The target is a YagK/YfjJ domain-containing protein from Pseudomonas, possibly just one domain of it. The site spans several strands, an adjoining loop and parts of nearby helices.

Target sequence: MASRIVEVNVMDGYKINGGVGKPIIEDAMKAFIQQVEVYRAHYTSGVTVIRFDLALPAHMADNKDPAAETAMISEFFKKLKERLGYKINGEIKKIIYAWVREVETRKKGHFHCYIGLPRRKVRAPGVVSSEAGEGNGKMGLIEEIWKSITDDGRVWYSKTHIITNAAKLQKAIYHISYLAKARGKTYAANAGHRNWGSSRLKPAA

Starting minibinder, 72 residues: RRWRRDSDDENEEDLDPDEREMRREFQAIVDRELRKARRRGDEEMIDLLEFQEFMMFGGPEAEEELDEYPNR

Modelled complex:
Amino acid sequence: MASRIVEVNVMDGYKINGGVGKPIIEDAMKAFIQQVEVYRAHYTSGVTVIRFDLALPAHMADNKDPAAETAMISEFFKKLKERLGYKINGEIKKIIYAWVREVETRKKGHFHCYIGLPRRKVRAPGVVSSEAGEGNGKMGLIEEIWKSITDDGRVWYSKTHIITNAAKLQKAIYHISYLAKARGKTYAANAGHRNWGSSRLKPAA
Amino acid sequence: RRWRRDSDDENEEDLDPDEREMRREFQAIVDRELRKARRRGDEEMIDLLEFQEFMMFGGPEAEEELDEYPNR
Repeated sequence: MASRIVEVNVMDGYKINGGVGKPIIEDAMKAFIQQVEVYRAHYTSGVTVIRFDLALPAHMADNKDPAAETAMISEFFKKLKERLGYKINGEIKKIIYAWVREVETRKKGHFHCYIGLPRRKVRAPGVVSSEAGEGNGKMGLIEEIWKSITDDGRVWYSKTHIITNAAKLQKAIYHISYLAKARGKTYAANAGHRNWGSSRLKPAA
Repeated sequence: RRWRRDSDDENEEDLDPDEREMRREFQAIVDRELRKARRRGDEEMIDLLEFQEFMMFGGPEAEEELDEYPNR
């Protein structure tokens, strides 16, 4: 089923980077909001969201292969969840995440991403490096994993949000809404392949 | 530096304590790695570190620039 596109600048009570001339993939945006809300409700001391981009390796930048790209991003989040799996009082903690495939033909292939972690698990996002394995913190780990999958794929830091109140939640959702932008005329050209994905944590039951 | 903050960037004094602490920790990491990169003449690492610094401390304009700078 084709995703509904809307030109709104408010969704589910949040200001988003949408509106006239700024189409939003409704299902993606609702999923991102819902996942951040579910996670924030569970971690009442706060949530840290790290926004970053993953560039495809050079040999794929001009020769797009949606199936191979999807396999890469799927493996990335599988490995990242394994590496970020840690126990608090014997319980393995889950993360939230999302990715969106860049589908504009004039841009090199990449993914726009975020992860969310409990606030206390992140002091700072860390840094990437010019050498694989030389990075620091969460960004260093992200780069290590992406390079292990792609060999020469680059990682670009964007922003860190420390969500401890409603105003900071609003800021984070606004920034995250960039991922939900309907990306031009080429979005439909990839109709047989996913152009976004996210964590699917359920509300507290 | 190749990357600079806009004059409209967020003031550190207007941030809550958690964000101020995170930014201080990040700056300490960046400063340490920049010193190392400069000693060895690693221009690529200098550019990466300065870009990350720009993104951490920049305002809305910096965030949009990331999405237009996927391959340097």

All structures and outcomes here are model predictions, untested by experiment. Each trial modifies the parent sequence, meaning the best design so far.

Trial 1 is E25L in binder helix 1, where the glutamate forms a salt bridge with target R123 and touches A124. Predicted affinity falls sharply. The variant has no reliable placement, plausibly because leucine cannot pair with the arginine.

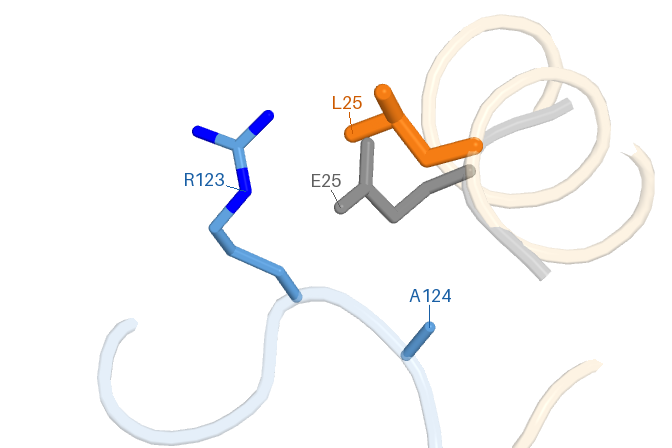
E25L overlaid on the parent pose, with the old side chain gray, the new one orange, and target R123 and A124 blue. Dashes in these pictures mark polar contacts in a single prediction; only those that persist from model to model count as bonds in the text.

Trial 2, L48R, replaces a helix 2 leucine resting against target S130 and W156. It scores far above the parent sequence and is carried forward. The arginine still touches W156, but also reaches target V128, forms a salt bridge with E143 and hydrogen-bonds to the V155 backbone. Its long stem probably preserves the packing while its charged tip finds partners leucine cannot use.

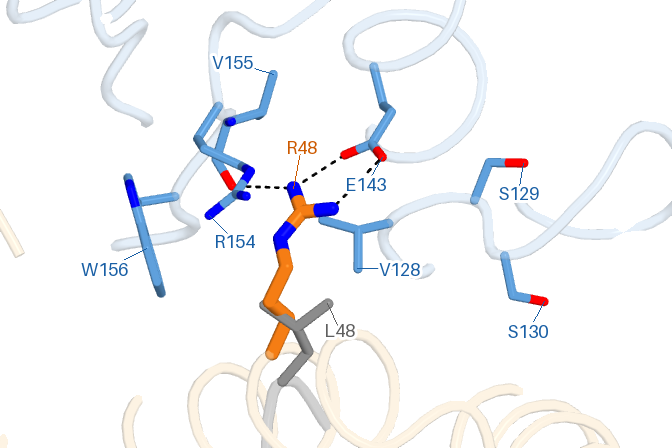
L48R with target V128, E143, V155 and W156.

Trial 3 combines E33R and L66K. Binder E33, in helix 1, touches target V127 and N136 and hydrogen-bonds to S130, while L66, in helix 3, meets target S158. The variant is predicted to bind much more weakly. No dependable pose emerges, and neither added positive charge can be blamed alone.

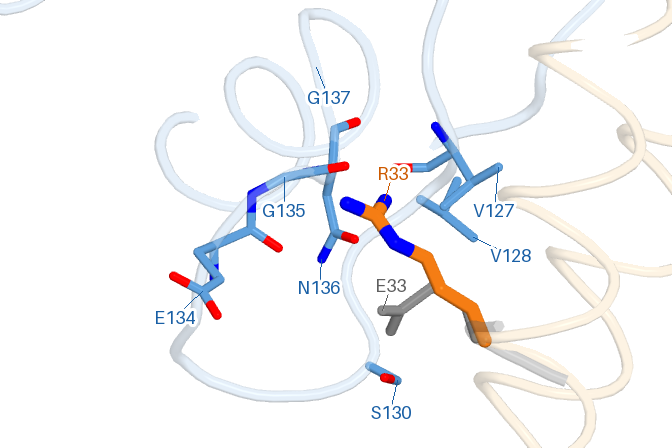
E33R on the parent pose, near target V127, S130 and N136.

Trial 4 pairs F26I with L66Q. The helix 1 phenylalanine lies against target G126 and V127, and the leucine against S158. Predicted affinity falls steeply, and the binder's position becomes uncertain. Lost hydrophobic packing at either position could be responsible.

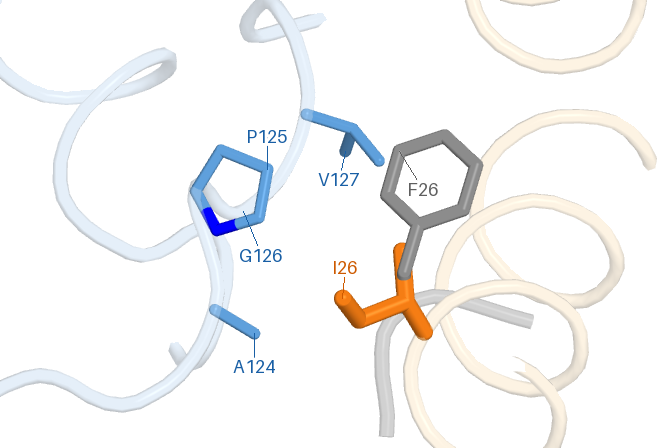
F26I on the parent pose, beside target P125, G126 and V127.

Trial 5 makes two helix 3 swaps, Y69K and P70I. The tyrosine touches target W156, while the proline only grazes D53, A55, H110 and W156. Predicted affinity rises, and both swaps are kept. Binder K69 retains the tryptophan contact, and I70 settles against target D53, H110 and W156. Fuller packing, or removing a proline from a helix, may help, though the swaps are not tested separately.

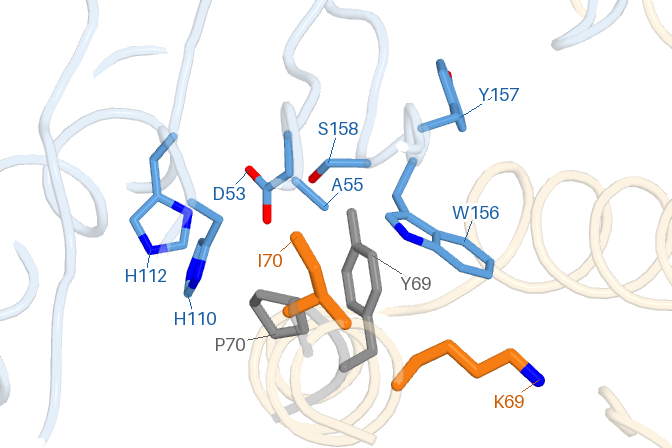
Y69K and P70I with target D53, H110 and W156.

Trial 6 brings Q52M and E63I. In helix 2, Q52 hydrogen-bonds to the target backbone at G126 and V128 and touches V127 and Y157. In helix 3, E63 pairs with target R51, hydrogen-bonds to S158 and H175, and touches Y178. The result scores far below the parent sequence, with no trustworthy pose. Neither hydrophobic replacement can reproduce those polar bonds, so either could explain the loss.

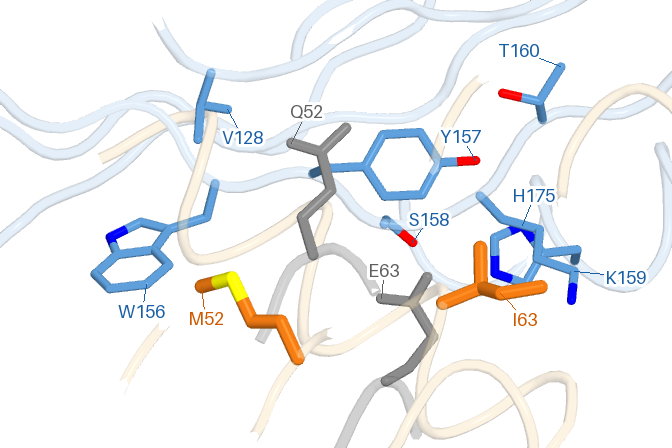
Q52M and E63I on the parent pose, with target V128, Y157, S158 and H175.

Trial 7, I70G, removes the side chain lying against target D53, H110 and W156. Binding is predicted to be much weaker, and the model cannot place the binder confidently. Glycine likely both empties this patch and loosens the helix.

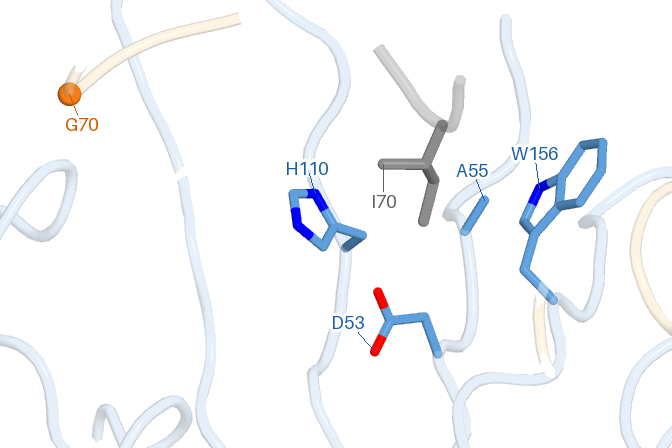
I70G on the parent pose, near target D53, H110 and W156.

Trial 8 is K69F, at the lysine touching target W156. Predicted affinity hardly moves, so lysine stays. The phenylalanine merely brushes W156, suggesting that a ring here is poorly placed to stack on it.

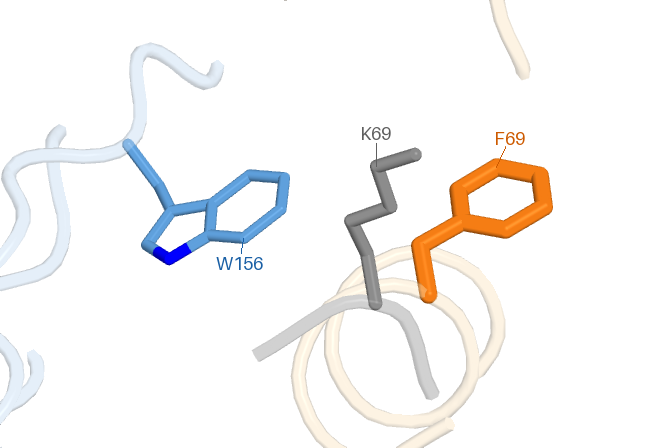
K69F beside target W156.

Trial 9 combines F26I and E63R. Binder F26 now touches target V127, while E63 engages target R51, S158, H175 and Y178. Predicted affinity falls a long way. The pose shifts, with I26 moving onto target A124 and P125, and R63 pairing with target D53 but sitting near the positive R51. Charge repulsion and lost V127 packing are both plausible causes, and neither swap is isolated.

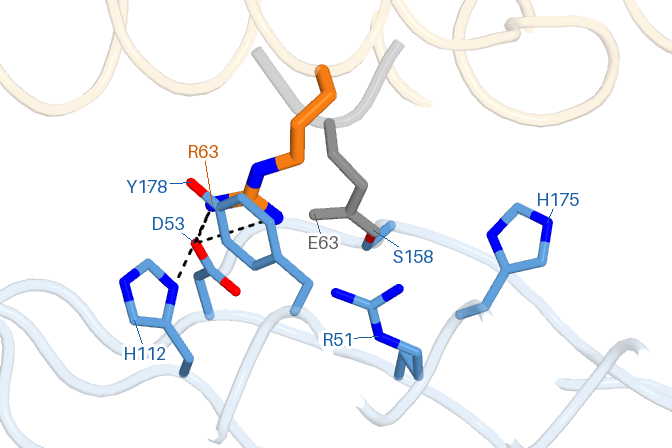
E63R with target R51, D53, H175 and Y178.

Trial 10, R32L, changes a helix 1 arginine that hydrogen-bonds to target N136. It scores about level with the parent sequence and is not kept. Leucine finds no lasting contact, so that hydrogen bond apparently contributes little.

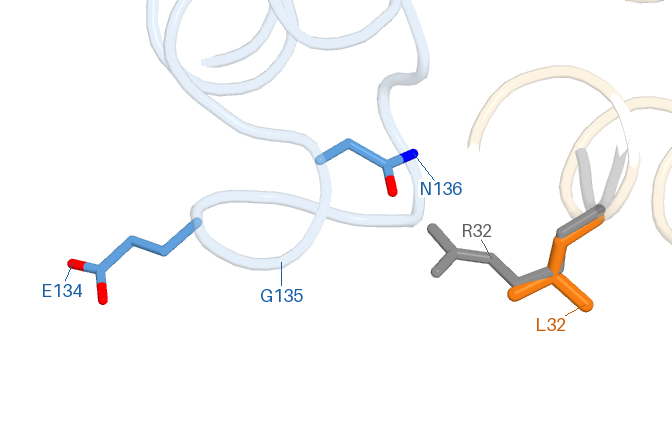
R32L near target E134, G135 and N136.

Trial 11 is D67W in helix 3, where the aspartate sits near the similarly negative target E102. Predicted affinity is essentially unchanged, and aspartate remains. Tryptophan removes the like-charge pairing and touches target H112; the contacts don't explain why this brings no gain.

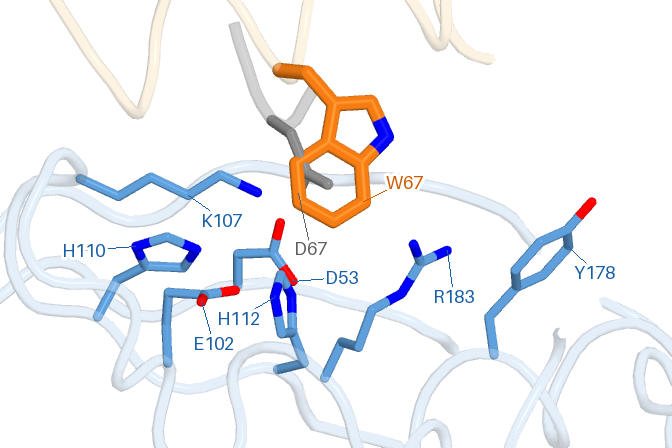
D67W with target E102, K107 and H112.

Trial 12, M56F, replaces a helix 2 methionine that touches target P125 and Y157 and hydrogen-bonds through its backbone to K159. The variant is predicted to bind more tightly and becomes the parent sequence. Phenylalanine keeps the same partners, and binder F26 gains contact with target P125. A rigid ring may fit the proline and tyrosine better than a flexible chain does.

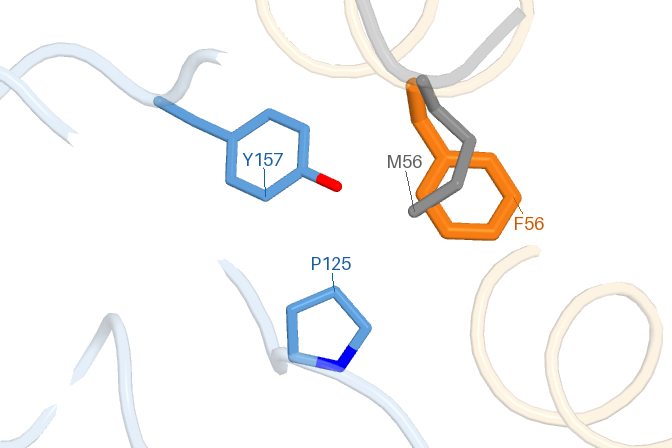
M56F with target P125 and Y157.

Trial 13 is Q52K, at the glutamine bonded to the backbone of target G126 and V128. It scores far below the parent sequence and yields no convincing pose. Glutamine's amide both donates and accepts hydrogen bonds, a combination that lysine and methionine lack and this loop probably needs.

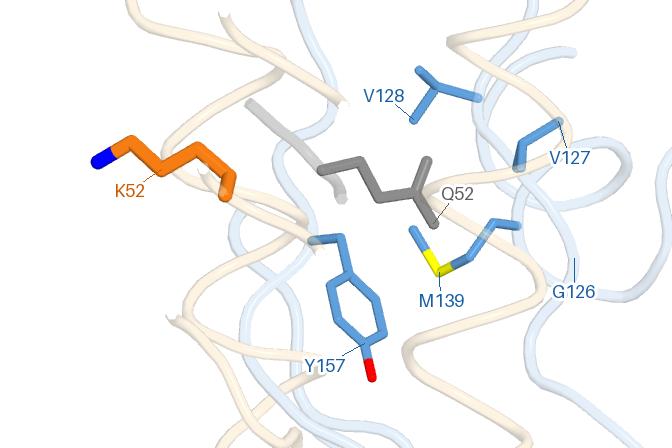
Q52K on the parent pose, with target G126, V128 and Y157.

Trial 14, M55S, shortens a helix 2 side chain lying against target Y157 and S158. Predicted affinity falls. Serine touches both and even adds a hydrogen bond to the S158 backbone, but that seemingly cannot make up for methionine's larger nonpolar surface.

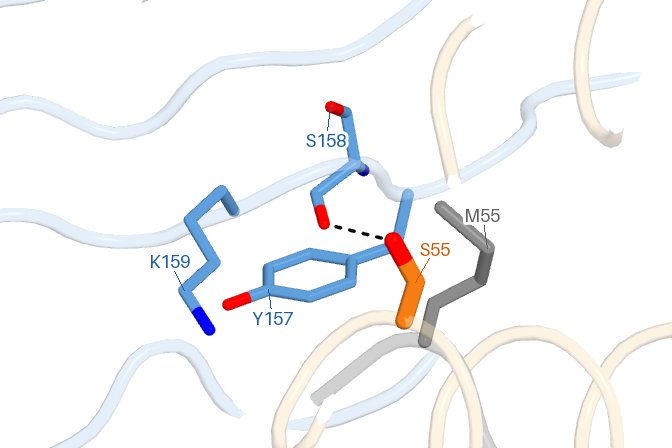
M55S beside target Y157, S158 and K159.

Trial 15 joins E25S with R48P. Binder E25 pairs with target R123, while R48 bonds to target E143 and V155 and lies along V128, R154 and W156. The variant is predicted to bind far more weakly, and its placement is unresolved. Both swaps remove a salt bridge partner, and proline may also distort helix 2, so the blame cannot be divided.

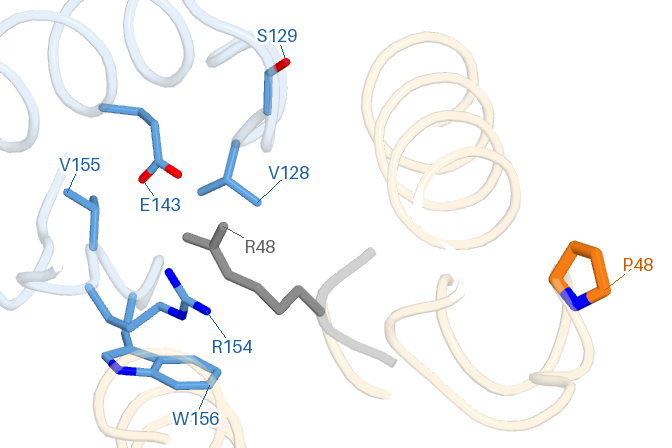
R48P on the parent pose, with target E143, V155 and W156.

Trial 16, E25D, shortens the acid that meets target R123 and A124. Predicted affinity holds roughly steady, and glutamate is retained. Aspartate loses the A124 contact but keeps the salt bridge. Set beside E25L, this suggests that charge matters more than length here.

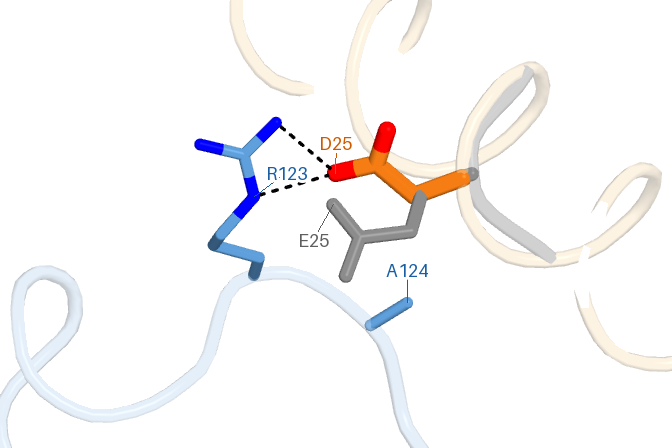
E25D with target R123 and A124.

The best design is the one from trial 12, carrying L48R, M56F, Y69K and P70I. It scores far above the start and has a confidently predicted interface.

Its sequence: RRWRRDSDDENEEDLDPDEREMRREFQAIVDRELRKARRRGDEEMIDRLEFQEFMFFGGPEAEEELDEKINR

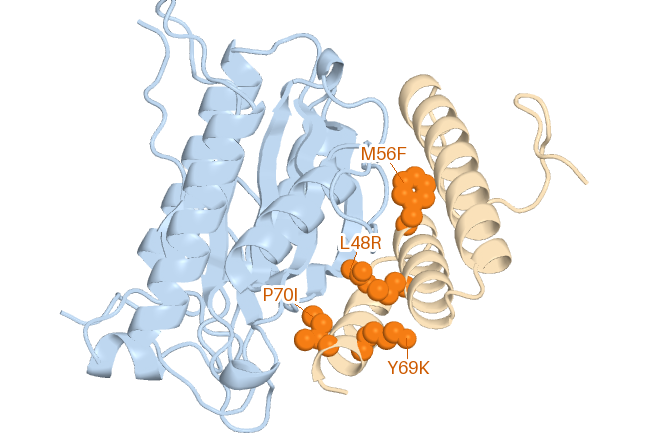
The final complex, with the target pale blue, the binder pale orange and side chains changed from the start as orange spheres.

The predictions favor a binder that combines precise polar bonds with close packing. On helix 2, they favor arginine at 48 to reach target E143 and the V155 backbone, glutamine at 52 for the loop backbone, methionine over serine at 55, and phenylalanine at 56 against target P125 and Y157. On the flanking helices, they favor an acid at 25 facing target R123 and a packing side chain such as isoleucine at 70. Binder F26, E33, E63 and L66 are sensible to keep, though the evidence comes only from paired swaps, while positions 32, 67 and 69 look more tolerant. The changes to avoid are removing the charge at 25, replacing the amide at 52, and stripping bulk from 55 or 70.